A tryptophan on one of the target's helices, next to a loop rich in aromatic residues, was the most distinctive feature of this site. The target was a UPF0175 family protein from Chloroflexota, or possibly one domain of it, and the binder was a 94-residue minibinder. All structures and outcomes here came from a structural model, so they are predictions that no measurement has checked.

Target sequence: MSQIPVLLEEDVTALLGDSPEQIERSALEMIVLELYRRHAISGGRAAELLDLDLLTLIRWSGSLGIPYFDMTPEQWEQELRTIEKL

Starting binder: SEEEEAEEILANFEQALERFEKWVKRLQEAGKDVSEDKIAKLAEVLFSPFIEYFKKHPDKAPPAIEKVKEKAEKYEEENKVIAKALEKILELLQ

A model of the two together, with the target as the first chain:
Amino acid sequence: MSQIPVLLEEDVTALLGDSPEQIERSALEMIVLELYRRHAISGGRAAELLDLDLLTLIRWSGSLGIPYFDMTPEQWEQELRTIEKL
Amino acid sequence: SEEEEAEEILANFEQALERFEKWVKRLQEAGKDVSEDKIAKLAEVLFSPFIEYFKKHPDKAPPAIEKVKEKAEKYEEENKVIAKALEKILELLQ
Repeated sequence: MSQIPVLLEEDVTALLGDSPEQIERSALEMIVLELYRRHAISGGRAAELLDLDLLTLIRWSGSLGIPYFDMTPEQWEQELRTIEKL
Repeated sequence: SEEEEAEEILANFEQALERFEKWVKRLQEAGKDVSEDKIAKLAEVLFSPFIEYFKKHPDKAPPAIEKVKEKAEKYEEENKVIAKALEKILELLQ
């Protein structure tokens, strides 16, 4: 089992939503999108975690200013090396 | 609406094409080892969500196809690496 509970103060959860379900969804969205913005996960993984098809994820994240192709040349070089082995 | 969705997806596709072209140029300017085959393979992978959408909605595909054709012609003599990648995307869209 690899899940870890996170405890949040009531004044924080009140800002996330009006129900436990809304709070959980809002928190998940915020965490996953920030991991995606930081390049810690791929867009495909972000979509999987949010239960979205990838195109919906691309459209939504784009509206938030998270571009689909935003990598440094060094990050591109690592991706190219990975693709070369395929 | 379905038409609004298609227009948004097309706009995202066009923006993705421009960013892809910019990224390839940045790799070339940085002296990275980029090849036509590697970049075409990358394009196939990264554009697959758009390609899948347009294959499922062929009535929405013509503007995307025309945009890729225009860009491929533009780069044919200016940047062979980009042109080849765009030709791969075009092949997959048709």

That tryptophan was the target's W76. The binder's first two helices lay across it, the target loop from P67 to T72, and a helical patch bearing L54, L55, I58 and R59. Each round mutated the working design, the best binder so far, which at first was the starting sequence.

Round 1 checked Y53N in silico, and it looked like a downgrade. The binder's Y53, on helix 2, had rested against the target's L55. With asparagine there, no reliable binding arrangement emerged. A short polar side chain was probably a poor cover for that leucine.

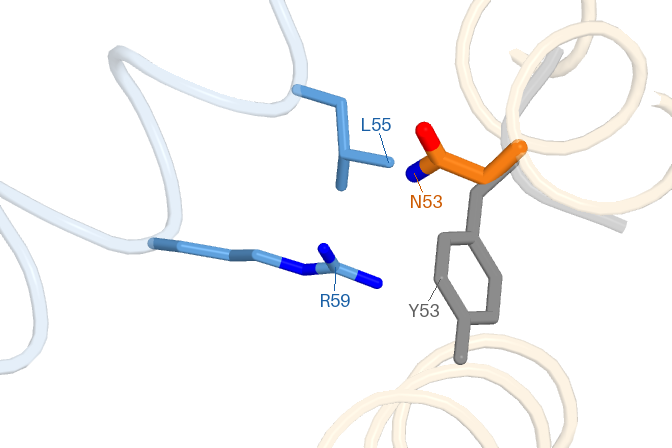
Y53N near the target's L55 and R59, with the old side chain gray, the new one orange and target residues blue. These views use one predicted model apiece and draw its polar contacts as dashes; the description keeps to bonds found in a majority of the models.

With W23I in round 2, predicted binding stayed put. On helix 1, the binder's W23 had hydrogen-bonded to the backbone of the target's F69 and touched F69, D70 and W76. Isoleucine kept only W76, while the binder's E5 and N12 settled against the target's R59 and I58. Those gains may have offset the losses.

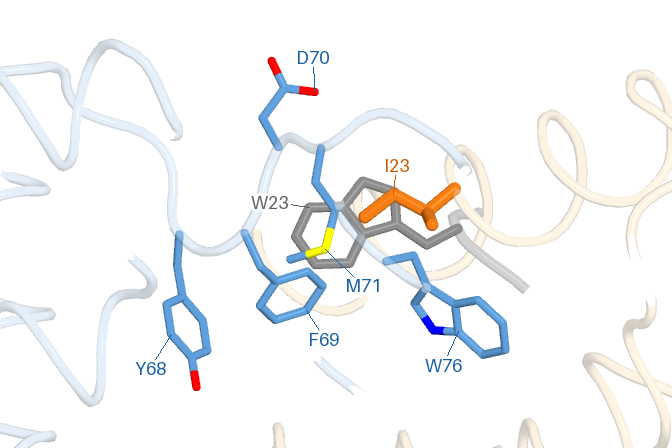
W23I with the target's F69, D70, M71 and W76.

In round 3, A16K, R19M and K32H together seemed to diminish predicted affinity. The helix 1 residues A16 and R19 had touched the target's F69 and P67, and K32, in a binder loop, had formed a salt bridge with the target's E77. The variant could not be placed with confidence. Crowding at position 16 or either lost positive charge could have been responsible.

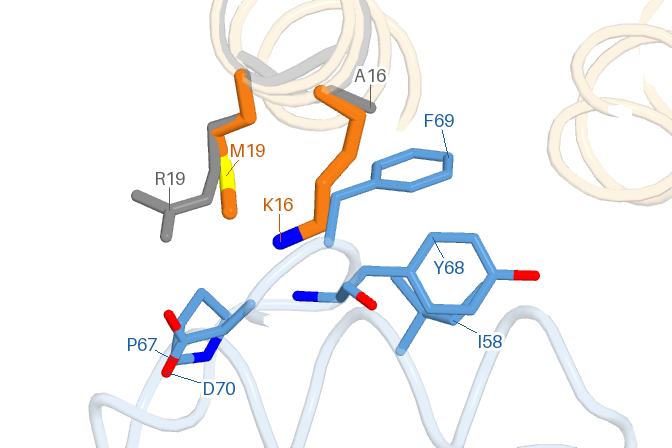
R19M and A16K, overlaid on the earlier pose, near the target's P67, F69 and D70.

Following I9A, R19I and L46Q in round 4, computed affinity decreased against the working design. The binder's I9, on helix 1, had covered the target's L55 and R59, and R19 had met P67. On helix 2, L46 had touched the target's F69 and W76 and made a backbone hydrogen bond to Y68. No dependable pose remained, and the three effects could not be separated.

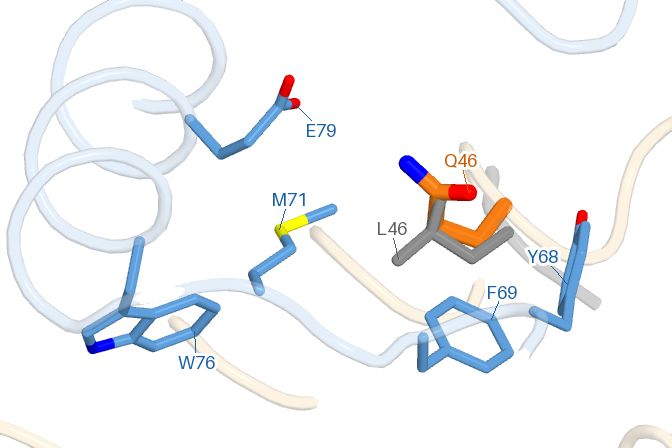
L46Q near the target's Y68, F69, M71 and W76.

Introducing W23F in round 5 was predicted to raise binding. Phenylalanine gave up the hydrogen bond and the D70 contact, but kept the target's F69 and W76 and added M71. The binder's E5 and N12 again gained packing, while its A16 and F47 left F69. The smaller ring may have fitted this nonpolar cluster better than tryptophan, while reaching more of it than isoleucine. This became the working design.

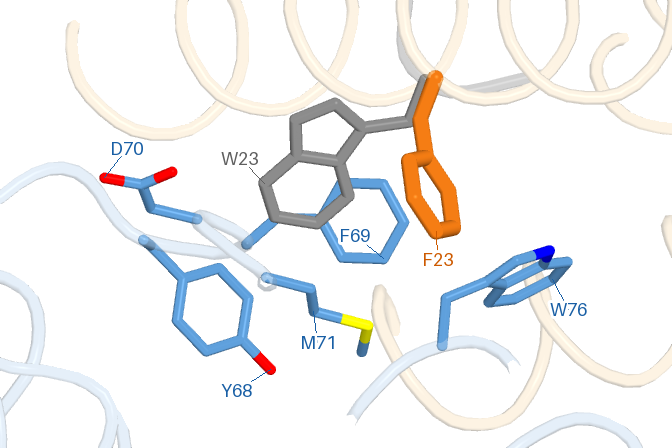
W23F among the target's F69, D70, M71 and W76.

Relative to the new working design, L27F in round 6 seemed to disfavor the modelled complex. The binder's L27, on helix 1, had leaned on the target's W76, and phenylalanine also reached P73, E77 and L80. The wider contact did not explain the decline, though a rigid ring may have been awkward to accommodate.

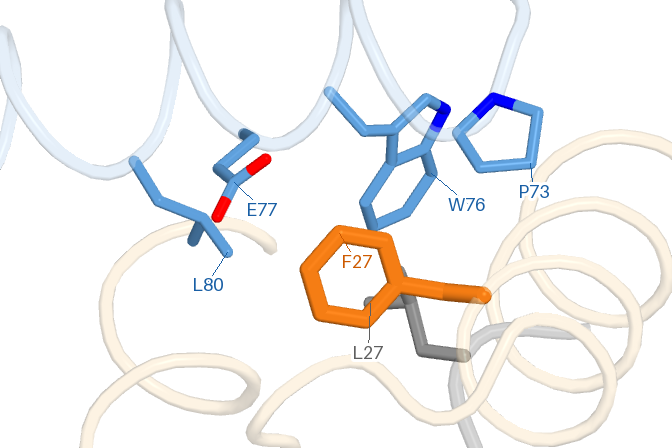
L27F with the target's P73, W76, E77 and L80.

Round 7 tested P49N computationally, and it looked like a large downgrade. The binder's P49, within helix 2, had nestled against the target's L54 and I58, whereas the variant had no trustworthy pose. Proline offers a compact nonpolar ring and can bend a helix, and asparagine may have lost both benefits.

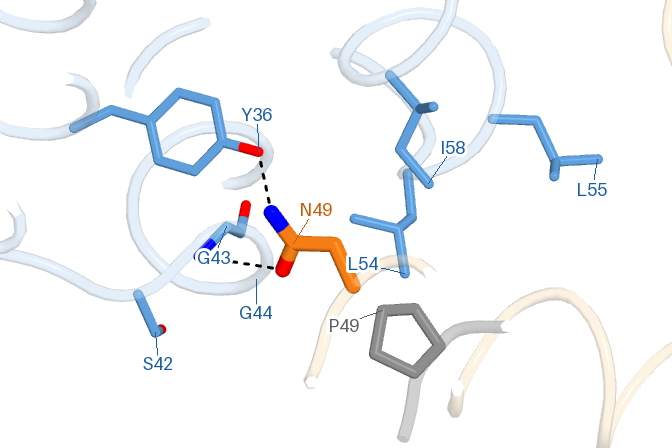
P49N near the target's L54, L55 and I58.

When round 8 made K32M, expected binding held level. The binder's lysine had paired with the target's E77, while methionine lay against P73 and E77. Packing apparently could stand in for this salt bridge. The working design kept lysine.

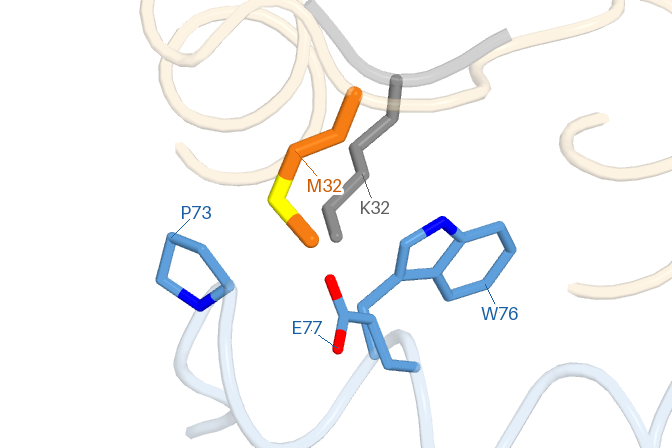
K32M with the target's P73, W76 and E77.

The round 9 set, E8K, I9V and L46D, seemed to diminish modelled affinity sharply. The binder's E8, on helix 1, had formed a salt bridge with the target's R59, I9 had touched L55 and R59, and L46 had lain along Y68 and F69. No convincing complex was found. Lysine facing arginine and aspartate beside aromatic rings were both plausible liabilities, but neither was isolated.

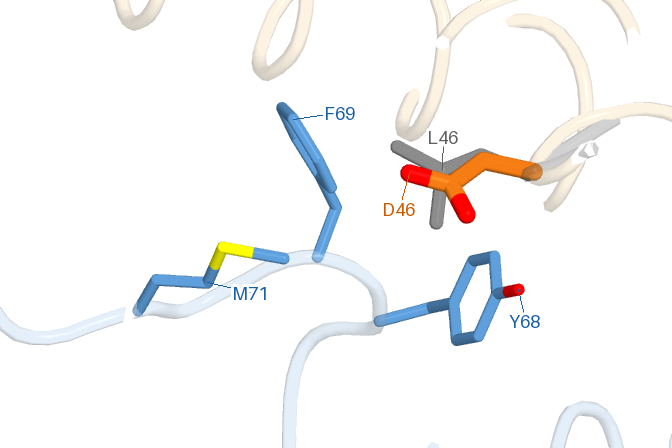
L46D, overlaid on the earlier pose, beside the target's Y68, F69 and M71.

After F23Q and L46M in round 10, predicted affinity was maintained. The binder's Q23 kept W76 but replaced ring packing on the target's F69 and M71 with hydrogen bonds to their backbone. M46 retained the backbone bond to Y68 and spread over Y68, F69 and M71. The binder's A16, F20 and F47 gained packing, while its I39 left W76. The exchanges may have balanced, and neither mutation was kept.

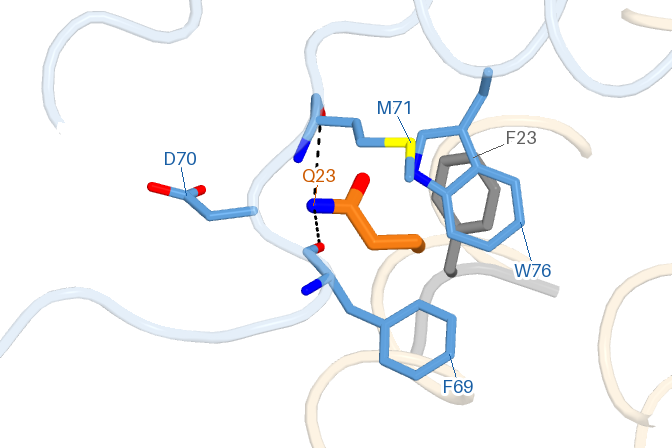
F23Q with the target's F69, D70, M71 and W76.

In round 11, introducing F23M was expected to lower binding. Methionine held the target's M71 and W76 but lost F69, and new packing by the binder's F20, K32 and I39 did not compensate. Among the nonpolar choices, a phenyl ring seemed best shaped for this spot.

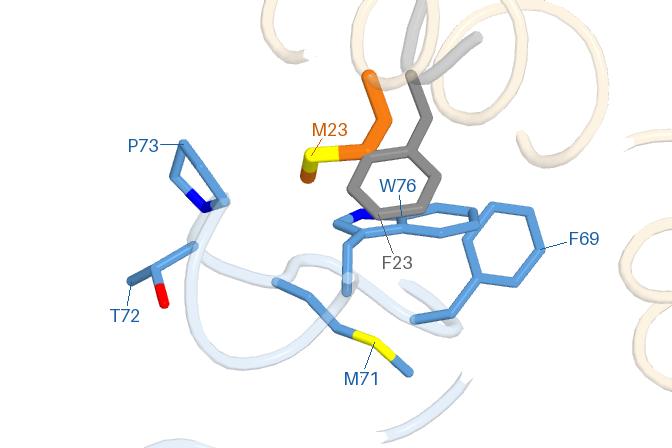
F23M with the target's F69, M71 and W76.

Compared with the working design, E5D and L46A in round 12 seemed to leave predicted complex formation unaffected. On helix 1, the shorter D5 lost the packing and salt bridge that E5 had made with the target's R59. The binder's A46 still touched F69 but lacked the backbone bond to Y68. The binder also took a different pose, so the tie said little about either position in the original arrangement. Neither mutation was kept.

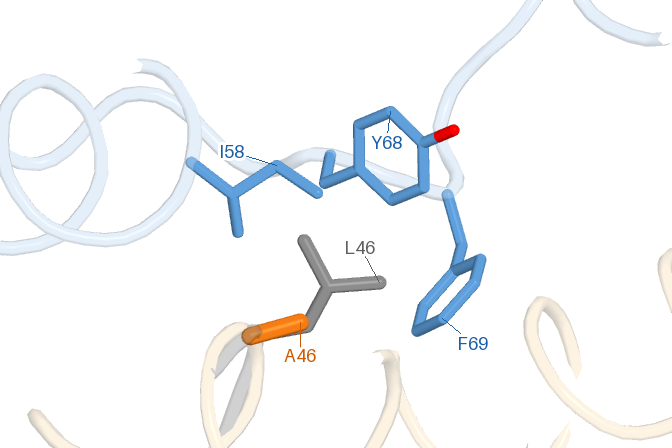
L46A near the target's I58, Y68 and F69, with the old binder overlaid on the new pose.

Round 13 checked E5I, I9T and L46Q in silico, and the trio looked like a large upgrade. The binder's I5 packed against the target's R59 without the salt bridge, T9 kept L55 but released R59, and Q46 preserved leucine's contacts with Y68 and F69. These contacts did not explain the size of the gain, and no single mutation could take credit. L46Q had also been in the round 4 variant, so its effect evidently depended on, or was outweighed by, the accompanying changes. All three entered the working design.

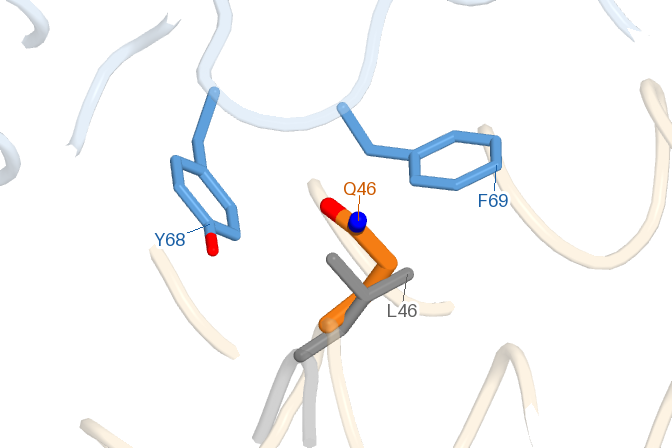
L46Q beside the target's Y68 and F69.

With R19Q in round 14, computed binding went down steeply. In the working design, the binder's R19 lay on the target's P67 and F69, hydrogen-bonded to the F69 backbone and formed a salt bridge with D70. Glutamine kept the packing and bonded to the backbone of Y68 and F69, but lost D70. The binder's F23 also left the target's T72. Neutral hydrogen bonds apparently could not replace the charge pair.

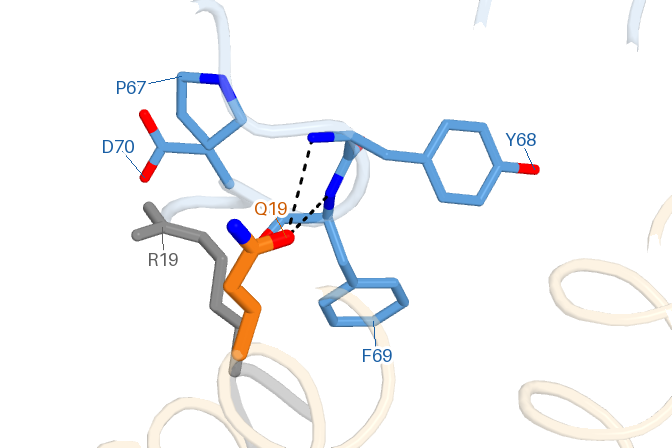
R19Q with the target's P67, Y68, F69 and D70.

In round 15, K32L, I39V and V45K seemed to weaken predicted affinity. The binder's L32 lost the salt bridge to E77 and, unlike methionine earlier, found no steady contact instead. On helix 2, V39 still met the target's W76, and K45 paired with E79 where valine had only grazed L86. The binder's L42 traded the target's I83 for M71. The new salt bridge was not enough, though the cause of the decline stayed unresolved.

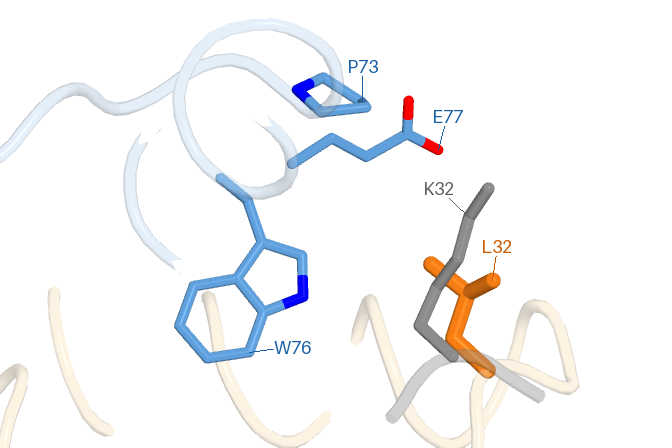
K32L near the target's P73, W76 and E77.

Following Q15D and D33I in round 16, modelled affinity increased over the working design. Position 15, on helix 1, only brushed the target's P67 before and after. In the binder's loop, I33 lost the backbone hydrogen bond that D33 had made to the target's W76 and had no lasting contact. Elsewhere, the binder's R26 gained P73 and L42 gained M71, while K41 and L42 left I83 and R19 lost its bond to the F69 backbone. The benefit may have been indirect, through how the helices sat. Both mutations were carried forward.

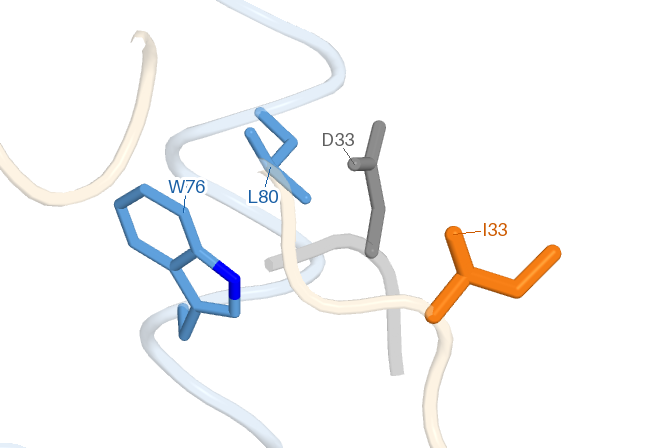
D33I near the target's W76 and L80.

Introducing R19K in round 17 was predicted to lower binding greatly. Lysine kept the positive charge and the packing on the target's P67 and F69, yet lost the D70 salt bridge. The binder's R26 and L42 left P73 and M71, while its K41 and L42 returned to I83. Taken with R19Q, this suggested that arginine's reach and broad charged tip mattered more than charge alone.

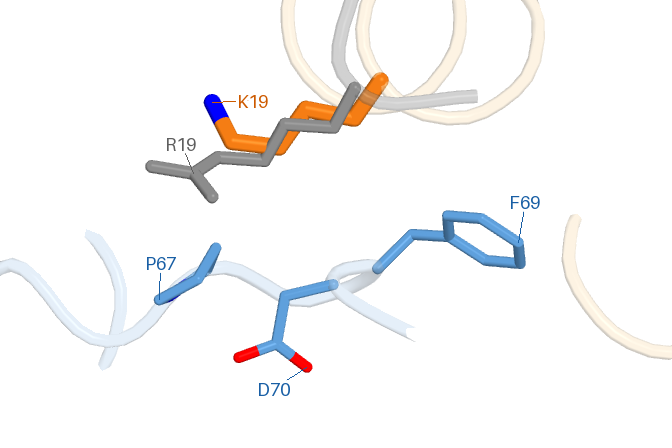
R19K with the target's P67, F69 and D70.

Relative to the working design, E8Y in round 18 seemed to strongly disfavor the computed complex. Tyrosine made no stable contact where the binder's E8 had paired with the target's R59. The pose shifted, and the binder's I5, T9 and N12 came away from R59, L55 and I58, although its A30 and L42 gained packing elsewhere. The glutamate probably anchored that end of helix 1.

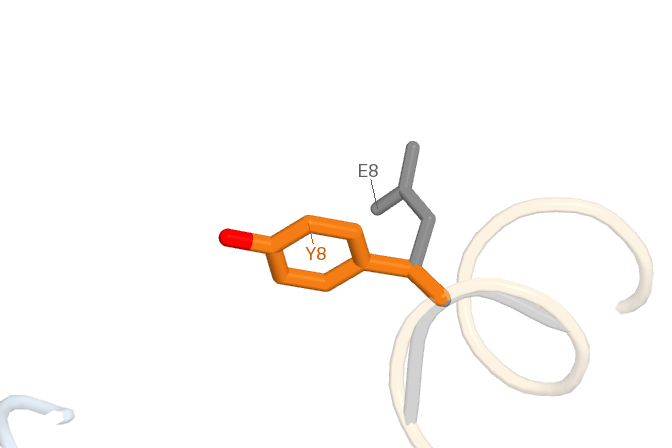
E8Y, with the old binder overlaid on the new pose and no target residue close enough to draw.

Round 19 checked L42M in the model, and it looked like a downgrade. The binder's L42, on helix 2, had sat against the target's F69, M71 and W76. Methionine kept these and added I83, which the binder's K41 also touched. The contacts gave no clear reason for the loss, though branched leucine may have fitted more snugly than a flexible chain.

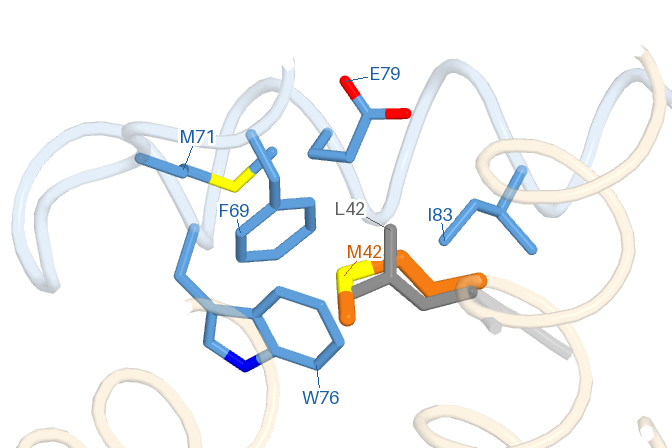
L42M with the target's F69, M71, W76 and I83.

The best design overall was the one from round 16, carrying E5I, I9T, Q15D, W23F, D33I and L46Q. It was predicted to bind far better than the starting binder, with a confidently modelled interface.

Final binder: SEEEIAEETLANFEDALERFEKFVKRLQEAGKIVSEDKIAKLAEVQFSPFIEYFKKHPDKAPPAIEKVKEKAEKYEEENKVIAKALEKILELLQ

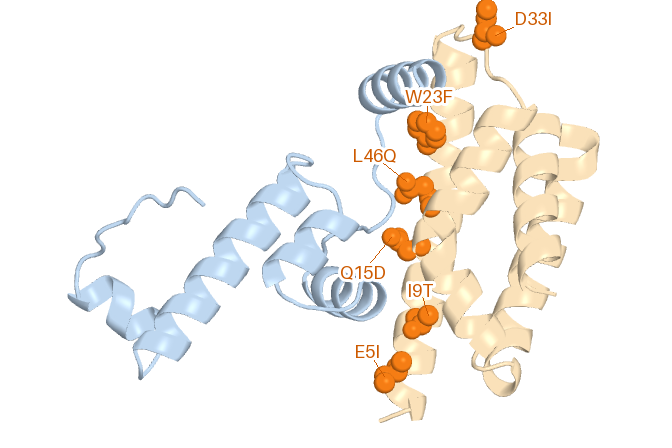
The final complex, with the target pale blue, the binder pale orange and the side chains that differ from the start as orange spheres.

For this target, the predictions favored a closely fitted nonpolar center flanked by specific charge pairs. The target's F69, M71 and W76 were well served by phenylalanine at binder position 23 and leucines at 27 and 42, although glutamine at 23 held level when paired with methionine at 46. The target's L54, L55 and I58 favored proline at binder position 49 and tyrosine at 53, with F50 packing between them.

The charge pairs with the clearest support joined the binder's R19 to the target's D70 and its E8 to the target's R59. The binder's K32 was more negotiable, since methionine did about as well. Its I5, T9 and Q46 were favored as a set, as were D15 and I33.

The predictions argued against replacing R19, even with lysine, against tyrosine in place of E8, and against asparagine on the patch around the target's L55. They also disfavored phenylalanine at binder position 27 and methionine at 42, where touching more of the target came with weaker predicted binding.